A leucine on a helix of the target, an SCP2 domain-containing protein from Alcaligenaceae, stood out at this site: both helices of the 63-residue starting minibinder closed around it. All structures and binding effects described here were computed, and none was measured.

Target sequence: MIDIQESLAQLPERFNKKLYFVQHAKRLNTRFLLVSGDASYRIQILEGKVAAVQTGPFIMGEWDFCIRADEDTWQIFWSPAPPPGYHDVMALSKARRMSIQGNIYPFMSNLLYFKELLSTVRHPGATK

Starting binder: GPPTFTDEDEKEFNRLYDKYEEIAEKLLKGGDEELWEELEELQDPLYKFYDIFMKAEFEEEEQ

This is the structural model for those sequences.
Amino acid sequence: MIDIQESLAQLPERFNKKLYFVQHAKRLNTRFLLVSGDASYRIQILEGKVAAVQTGPFIMGEWDFCIRADEDTWQIFWSPAPPPGYHDVMALSKARRMSIQGNIYPFMSNLLYFKELLSTVRHPGATK
Amino acid sequence: GPPTFTDEDEKEFNRLYDKYEEIAEKLLKGGDEELWEELEELQDPLYKFYDIFMKAEFEEEEQ
């Protein structure tokens, strides 16, 4: 199991150096929630870079969309070798184990970007 | 009422997603702008099917 909060907090350092994805998403500006059970995390993307990661709860928060699942689903998704169907947000959403809600256009218009962003959390020894 | 998501809609959604994944794999190995344009052309259709999928009732015996 990973420490989701600490792993997400490392995204600016670990993802922003993936210049191929950052440069291809220069027009992407969004905030979204990652919801794991009762916990929520707001991730702000400015010009393709992760600019902030904040831990909820959010009383007066603004975001475009959320990606919601229970913690068990996220833990399997982020395991080092997830089973087929658990490796991918769209596959999990089609199976109704995960949902993408709100103004999802930024997500759907940058599918490969978000696939790489979220996979950046996935690796052995990322937790403390 | 909510839109219907048919077996034929699901087949087309899956076909588009499979093509998307094929192109994405090539881009991860170092693609060019033409390949990125092909990927981007798939995203609007995928969004339309996904939006219907999320709002629809599933009726396996409908069109």

That leucine was the target's Leu112. Beyond it, the site ran across Met108, Ile104 and Met90 to a basic edge at Lys94 and Arg96. Each variant was compared with the parent sequence, meaning the best design up to that point.

## Variant 1: Tyr50Phe

The binder's Tyr50, in helix 2, lay against target Met90, Ser93, Ile100, Ile104 and Met108, hydrogen-bonding to Ser93 and the Ile100 backbone. With Tyr50Phe, the binder was predicted to grip better, and this became the parent sequence. Phenylalanine kept the packing without the hydrogen bonds, suggesting that this largely nonpolar pocket did not repay burying a hydroxyl.

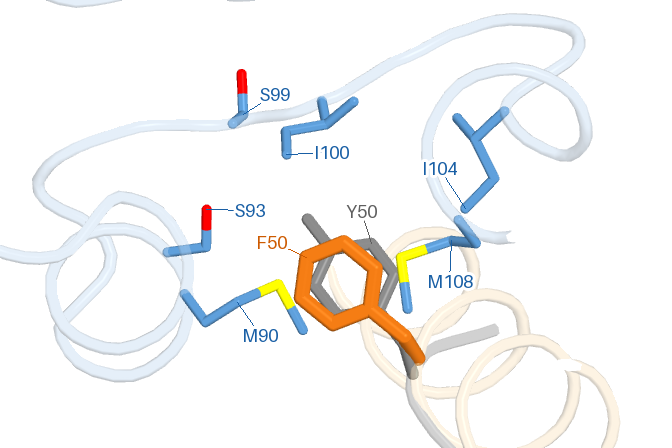
Tyr50Phe among target Met90, Ile100, Ile104 and Met108, with the old side chain gray, the new one orange and target residues blue. These views use one predicted model apiece and draw its polar contacts as dashes; the text goes by what most predictions agree on, which may be fewer bonds.

## Variant 2: Leu39Val and Gln43Met

In helix 2, Leu39 touched target Leu112, and Gln43 hydrogen-bonded to the target's Ser109 backbone. Together the substitutions made a far poorer predicted binder. Valine fell short of Leu112, while methionine met Ser109 and Leu111 but lost the hydrogen bond. Either loss could have been responsible.

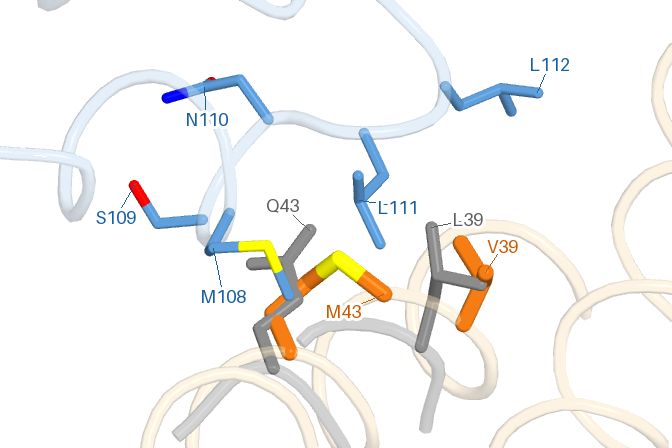
Leu39Val and Gln43Met beside target Ser109, Leu111 and Leu112.

## Variant 3: Leu46Lys

Leu46, in helix 2, only grazed target Met108. The predicted effect of lysine was a large reduction in binding. It found no steady partner, and the binder's Tyr47 lost target Ile104 and Tyr105, so the leucine may have helped seat its neighbour.

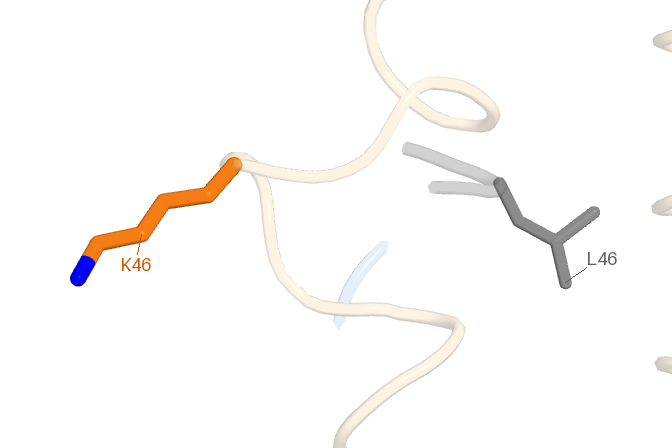
Leu46Lys, with the old binder laid onto the new pose and no target residue close enough to draw.

## Variant 4: Ala24Val

The binder's Ala24, in helix 1, rested on target Leu112. Modelled binding moved downward with valine. It also reached target Lys115, whose hydrogen bond with binder Tyr17 disappeared; the branched side chain perhaps crowded a snug fit.

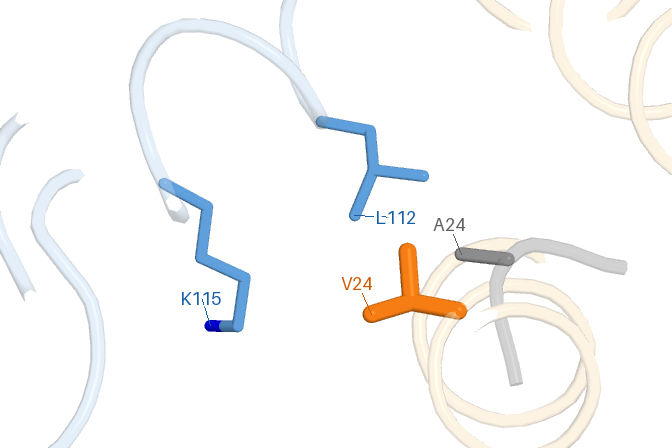
Ala24Val beside target Leu112 and Lys115.

## Variant 5: Asp44Glu and Glu57Trp

In helix 2, Asp44 hydrogen-bonded to target Tyr105, and Glu57 formed a salt bridge with target Arg96. Enhanced binding followed in the prediction, and both substitutions were carried forward. Glu44 merely brushed Tyr105, whereas Trp57 spread over Arg96, Met98 and Ser99, and binder Glu60 took over the salt bridge. The broad ring offered a plausible explanation, though the pair did not isolate it.

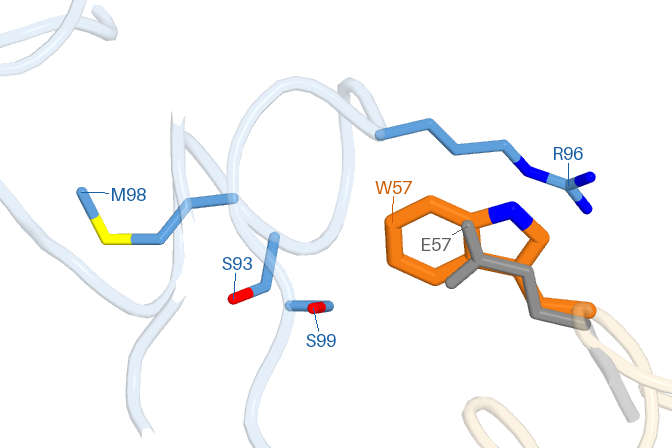
Glu57Trp against target Arg96, Met98 and Ser99.

## Variant 6: Phe53Tyr

Phe53, in helix 2, leaned on target Ser93 and Lys94. Predicted binding was essentially unchanged, and phenylalanine stayed. Tyrosine hydrogen-bonded to both backbones and to Arg96, but these bonds may simply have replaced ones to water.

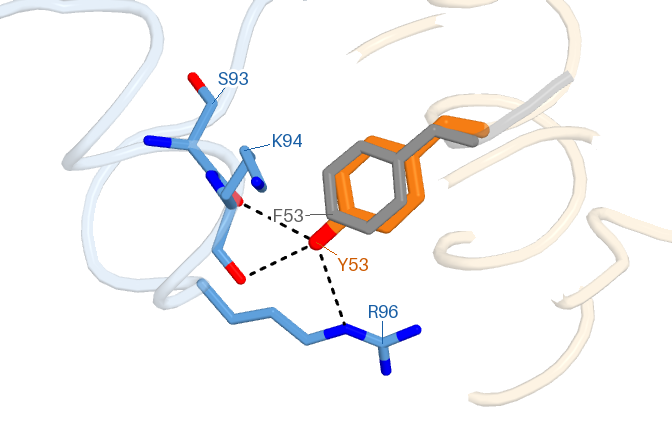
Phe53Tyr near target Ser93, Lys94 and Arg96.

## Variant 7: Tyr47Asp

Tyr47, in helix 2, covered target Ile104, Tyr105 and Met108. With aspartate, the binder was expected to grip far worse. No reliable pose emerged, so new contacts could not be read, but a short charged group would presumably cover that hydrophobic patch poorly.

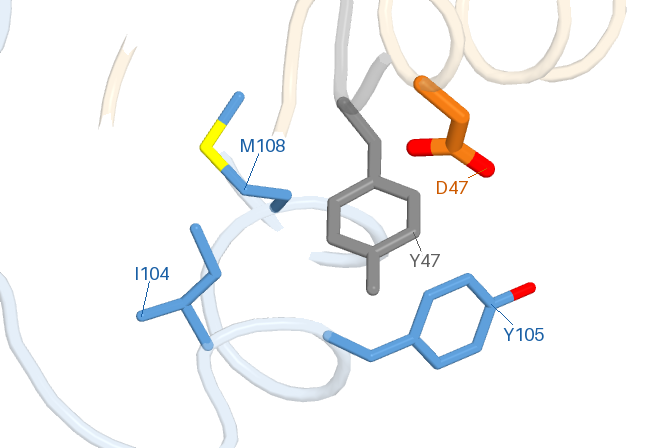
Tyr47Asp laid onto the earlier pose, beside target Ile104, Tyr105 and Met108.

## Variant 8: Glu40Val

Glu40, in helix 2, just reached target His24. Valine gave an equivalent predicted binder and was not kept. It made no steady target contact, so little seemed to depend on this glutamate.

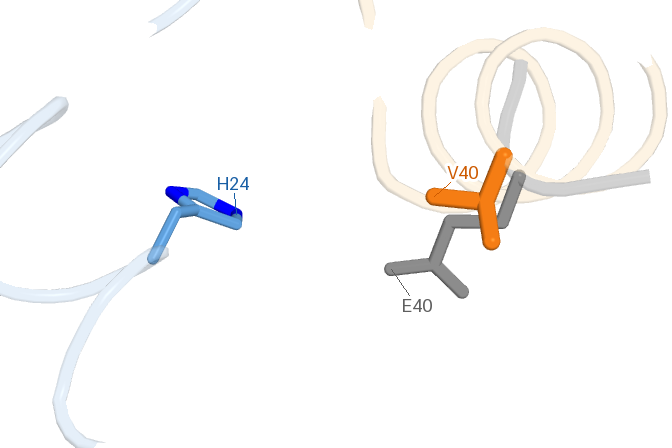
Glu40Val near target His24.

## Variant 9: Trp57Arg

The parent sequence's Trp57 lay across target Arg96, Met98 and Ser99. Arginine reduced computed binding. It hydrogen-bonded to the Ser93 and Met98 backbones, but probably paid for covering less surface and placing its positive charge beside Arg96.

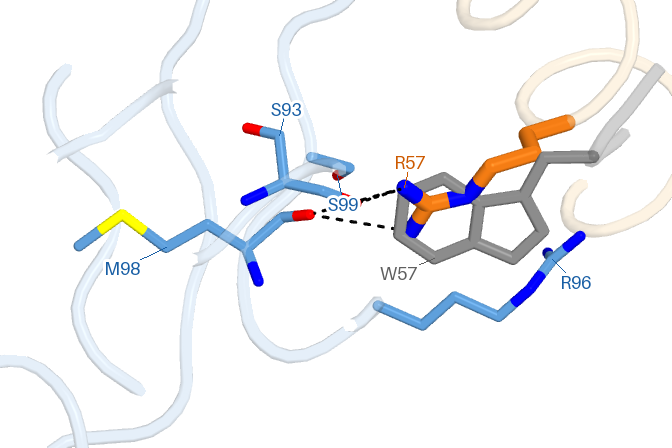
Trp57Arg among target Ser93, Arg96, Met98 and Ser99.

## Variant 10: Phe58Tyr

Phe58, late in helix 2, touched target Gln101. With tyrosine, modelled binding moved neither up nor down, and the parent sequence stood. The new ring had no steady partner, suggesting that the Gln101 contact was dispensable.

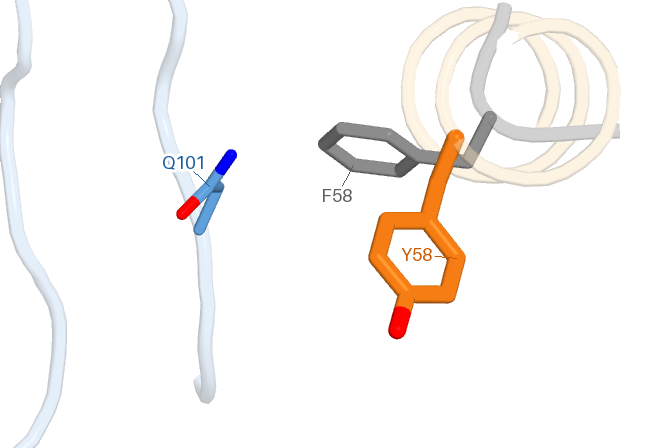
Phe58Tyr near target Gln101.

## Variant 11: Tyr20Met

The binder's Tyr20, in helix 1, rested on target Leu111 and hydrogen-bonded to the Leu112 backbone. Methionine impaired predicted binding. It only skimmed Met90 and Leu111, and the loss of both ring and hydroxyl likely loosened the fit.

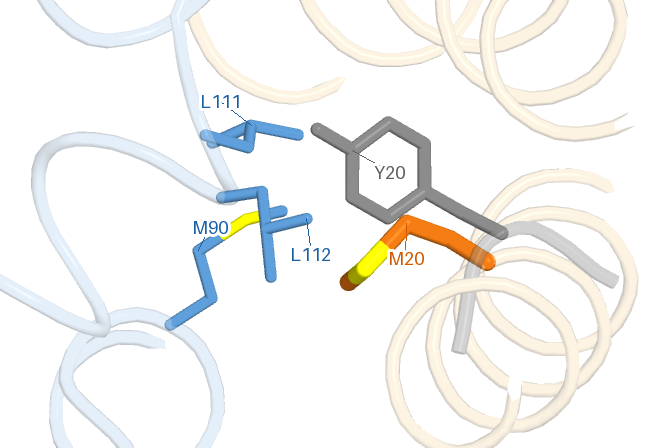
Tyr20Met near target Met90, Leu111 and Leu112.

## Variant 12: Trp57Phe

Trp57, still spanning target Arg96, Met98 and Ser99, was exchanged for a smaller aromatic. Predicted binding fell. Phenylalanine kept Arg96 and Ser99 but missed Met98, suggesting that ring size mattered here.

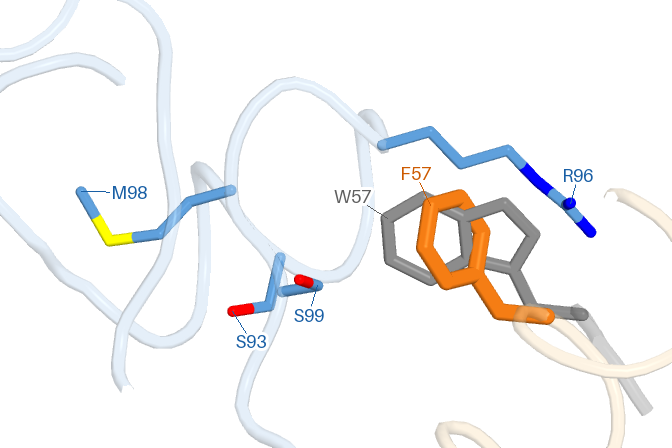
Trp57Phe beside target Arg96, Met98 and Ser99.

## Variant 13: Met54Phe

Met54, in helix 2, lay on target Ser99. With phenylalanine, the modelled grip was worse. The ring met Lys94 instead, and binder Phe13 lost target Met90, as though the rigid side chain had disturbed the packing.

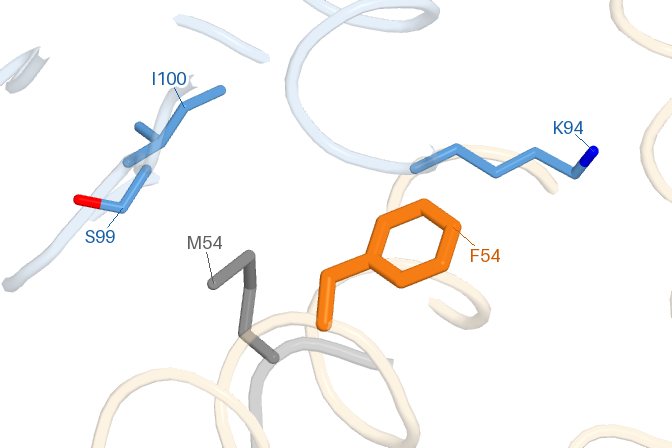
Met54Phe near target Lys94, Ser99 and Ile100.

## Variant 14: Phe5Tyr

Phe5, in the binder's N-terminal loop, had no steady target contact. Tyrosine made a better predicted binder and joined the parent sequence. It only brushed target Arg96, and although contacts shifted elsewhere, they did not clearly explain the gain.

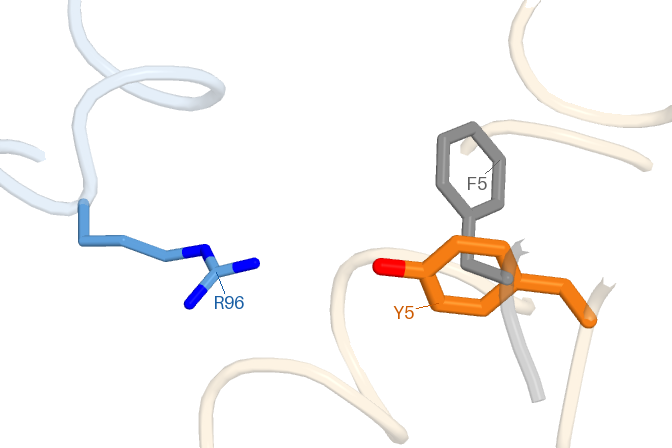
Phe5Tyr near target Arg96.

## Variant 15: Glu44Asp

Glu44 made glancing contact with target Tyr105. Reverting to aspartate left predicted binding comparable, and glutamate stayed. The hydrogen bond to Tyr105 returned without evident benefit, which pointed to Trp57 as the source of the gain in variant 5.

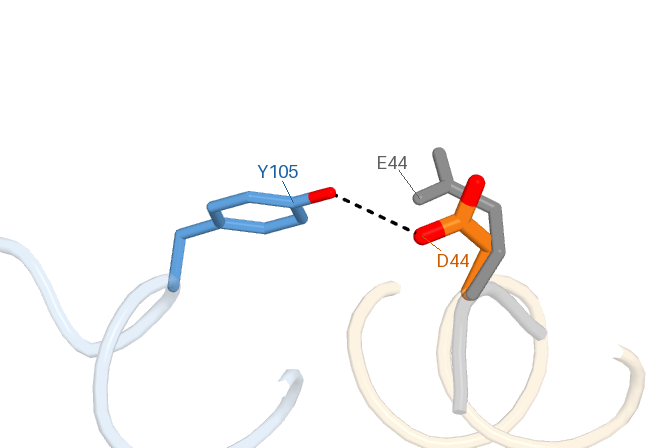
Glu44Asp beside target Tyr105.

## Variant 16: Tyr5Lys and Glu44Asp

The binder's Tyr5 and Glu44 lightly touched target Arg96 and Tyr105, respectively. Computed binding moved sharply downward with the pair. Lys5 had no steady contact, and Asp44 only grazed Tyr105. Since Glu44Asp alone had been neutral, lysine was the likely cause, perhaps being unwelcome near the target's basic edge.

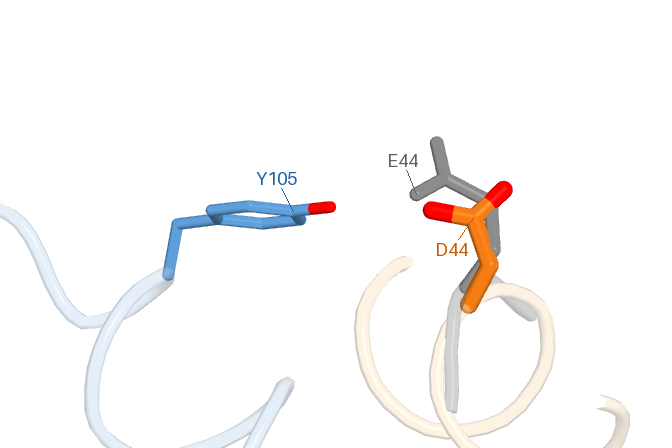
Glu44Asp, one of the two substitutions, beside target Tyr105.

## Variant 17: Tyr20Phe and Tyr47Glu

The binder's Tyr20 held target Leu111 and the Leu112 backbone, while Tyr47 covered target Ile104, Tyr105 and Met108. A large predicted impairment followed. Phe20 touched Leu111, Leu112 and Lys115 without the hydrogen bond; Glu47 kept its neighbours but brought charge to a hydrophobic patch. The latter echoed Tyr47Asp, although the two effects could not be separated.

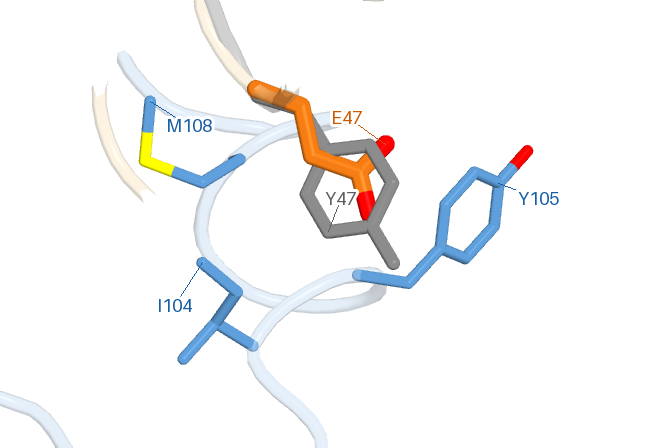
Tyr47Glu against target Ile104, Tyr105 and Met108.

## Variant 18: Leu28Arg and Glu40Tyr

Leu28, late in helix 1, touched target Phe21 and Leu112, whereas Glu40 had no steady partner. Predicted binding improved, and both substitutions were kept. Arg28 retained Leu112 despite lying near the like-charged Lys115, and Tyr40 brushed target His24. Binder Glu21 gained a salt bridge to target Lys115, and binder Trp36 reached target Phe21. These indirect changes may have helped, but neither substitution could be credited alone.

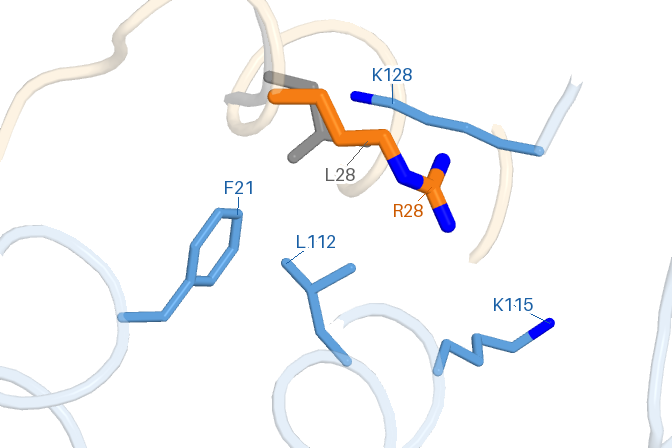
Leu28Arg near target Phe21, Leu112 and Lys115.

## Variant 19: Leu46Phe

Leu46 still lay at the fringe of target Met108. With phenylalanine, the binder was predicted to grip far worse. The ring packed against Met108, but binder Trp36 lost target Phe21 and binder Asp51 lost target Ile104. As with lysine, replacing this leucine may have unsettled the seating of helix 2.

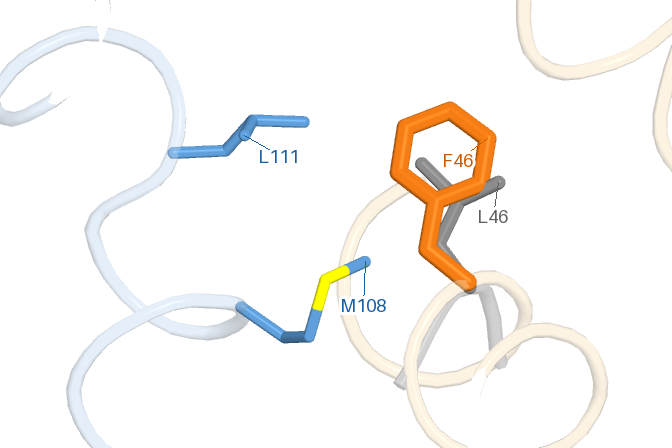
Leu46Phe beside target Met108 and Leu111.

## What the target wanted

The best design was variant 18, carrying Phe5Tyr, Leu28Arg, Glu40Tyr, Asp44Glu, Tyr50Phe and Glu57Trp. It was predicted to bind far better than the starting design, with a confidently modelled interface.

Final binder: GPPTYTDEDEKEFNRLYDKYEEIAEKLRKGGDEELWEELYELQEPLYKFFDIFMKAWFEEEEQ

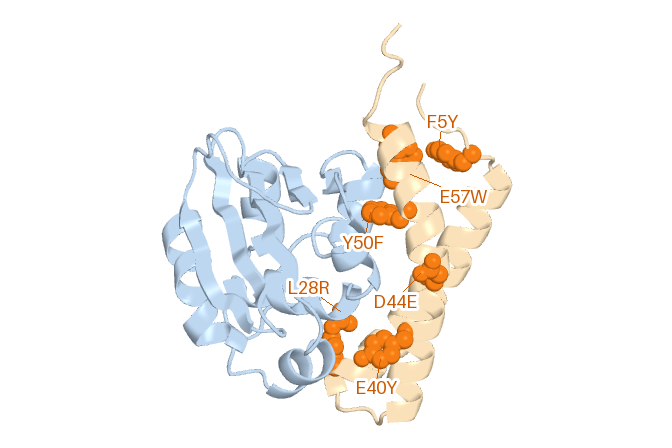
The final complex, with the target pale blue, the binder pale orange and the substituted side chains as orange spheres.

The predictions favored an aromatic centre, with binder Phe50 in the pocket between target Met90, Ile100, Ile104 and Met108, and binder Tyr47 over the adjoining patch. Around target Leu112 they favored tyrosine at binder position 20 and a small alanine at 24; Leu39 and Gln43 were best retained, though tested only together. Binder Phe13, Tyr17 and Trp36 also carried the interface but were never varied.

Near target Arg96, the predictions preferred tryptophan at binder position 57, flexible methionine at 54 and tyrosine at 5. They disfavored positive charge at 5 or 57, acids at 47, and either lysine or phenylalanine in place of Leu46, however slight its direct contact. Extra hydrogen bonds from positions 44 and 53 brought no predicted gain, so a well-fitted nonpolar surface appeared to matter more than added polar contacts.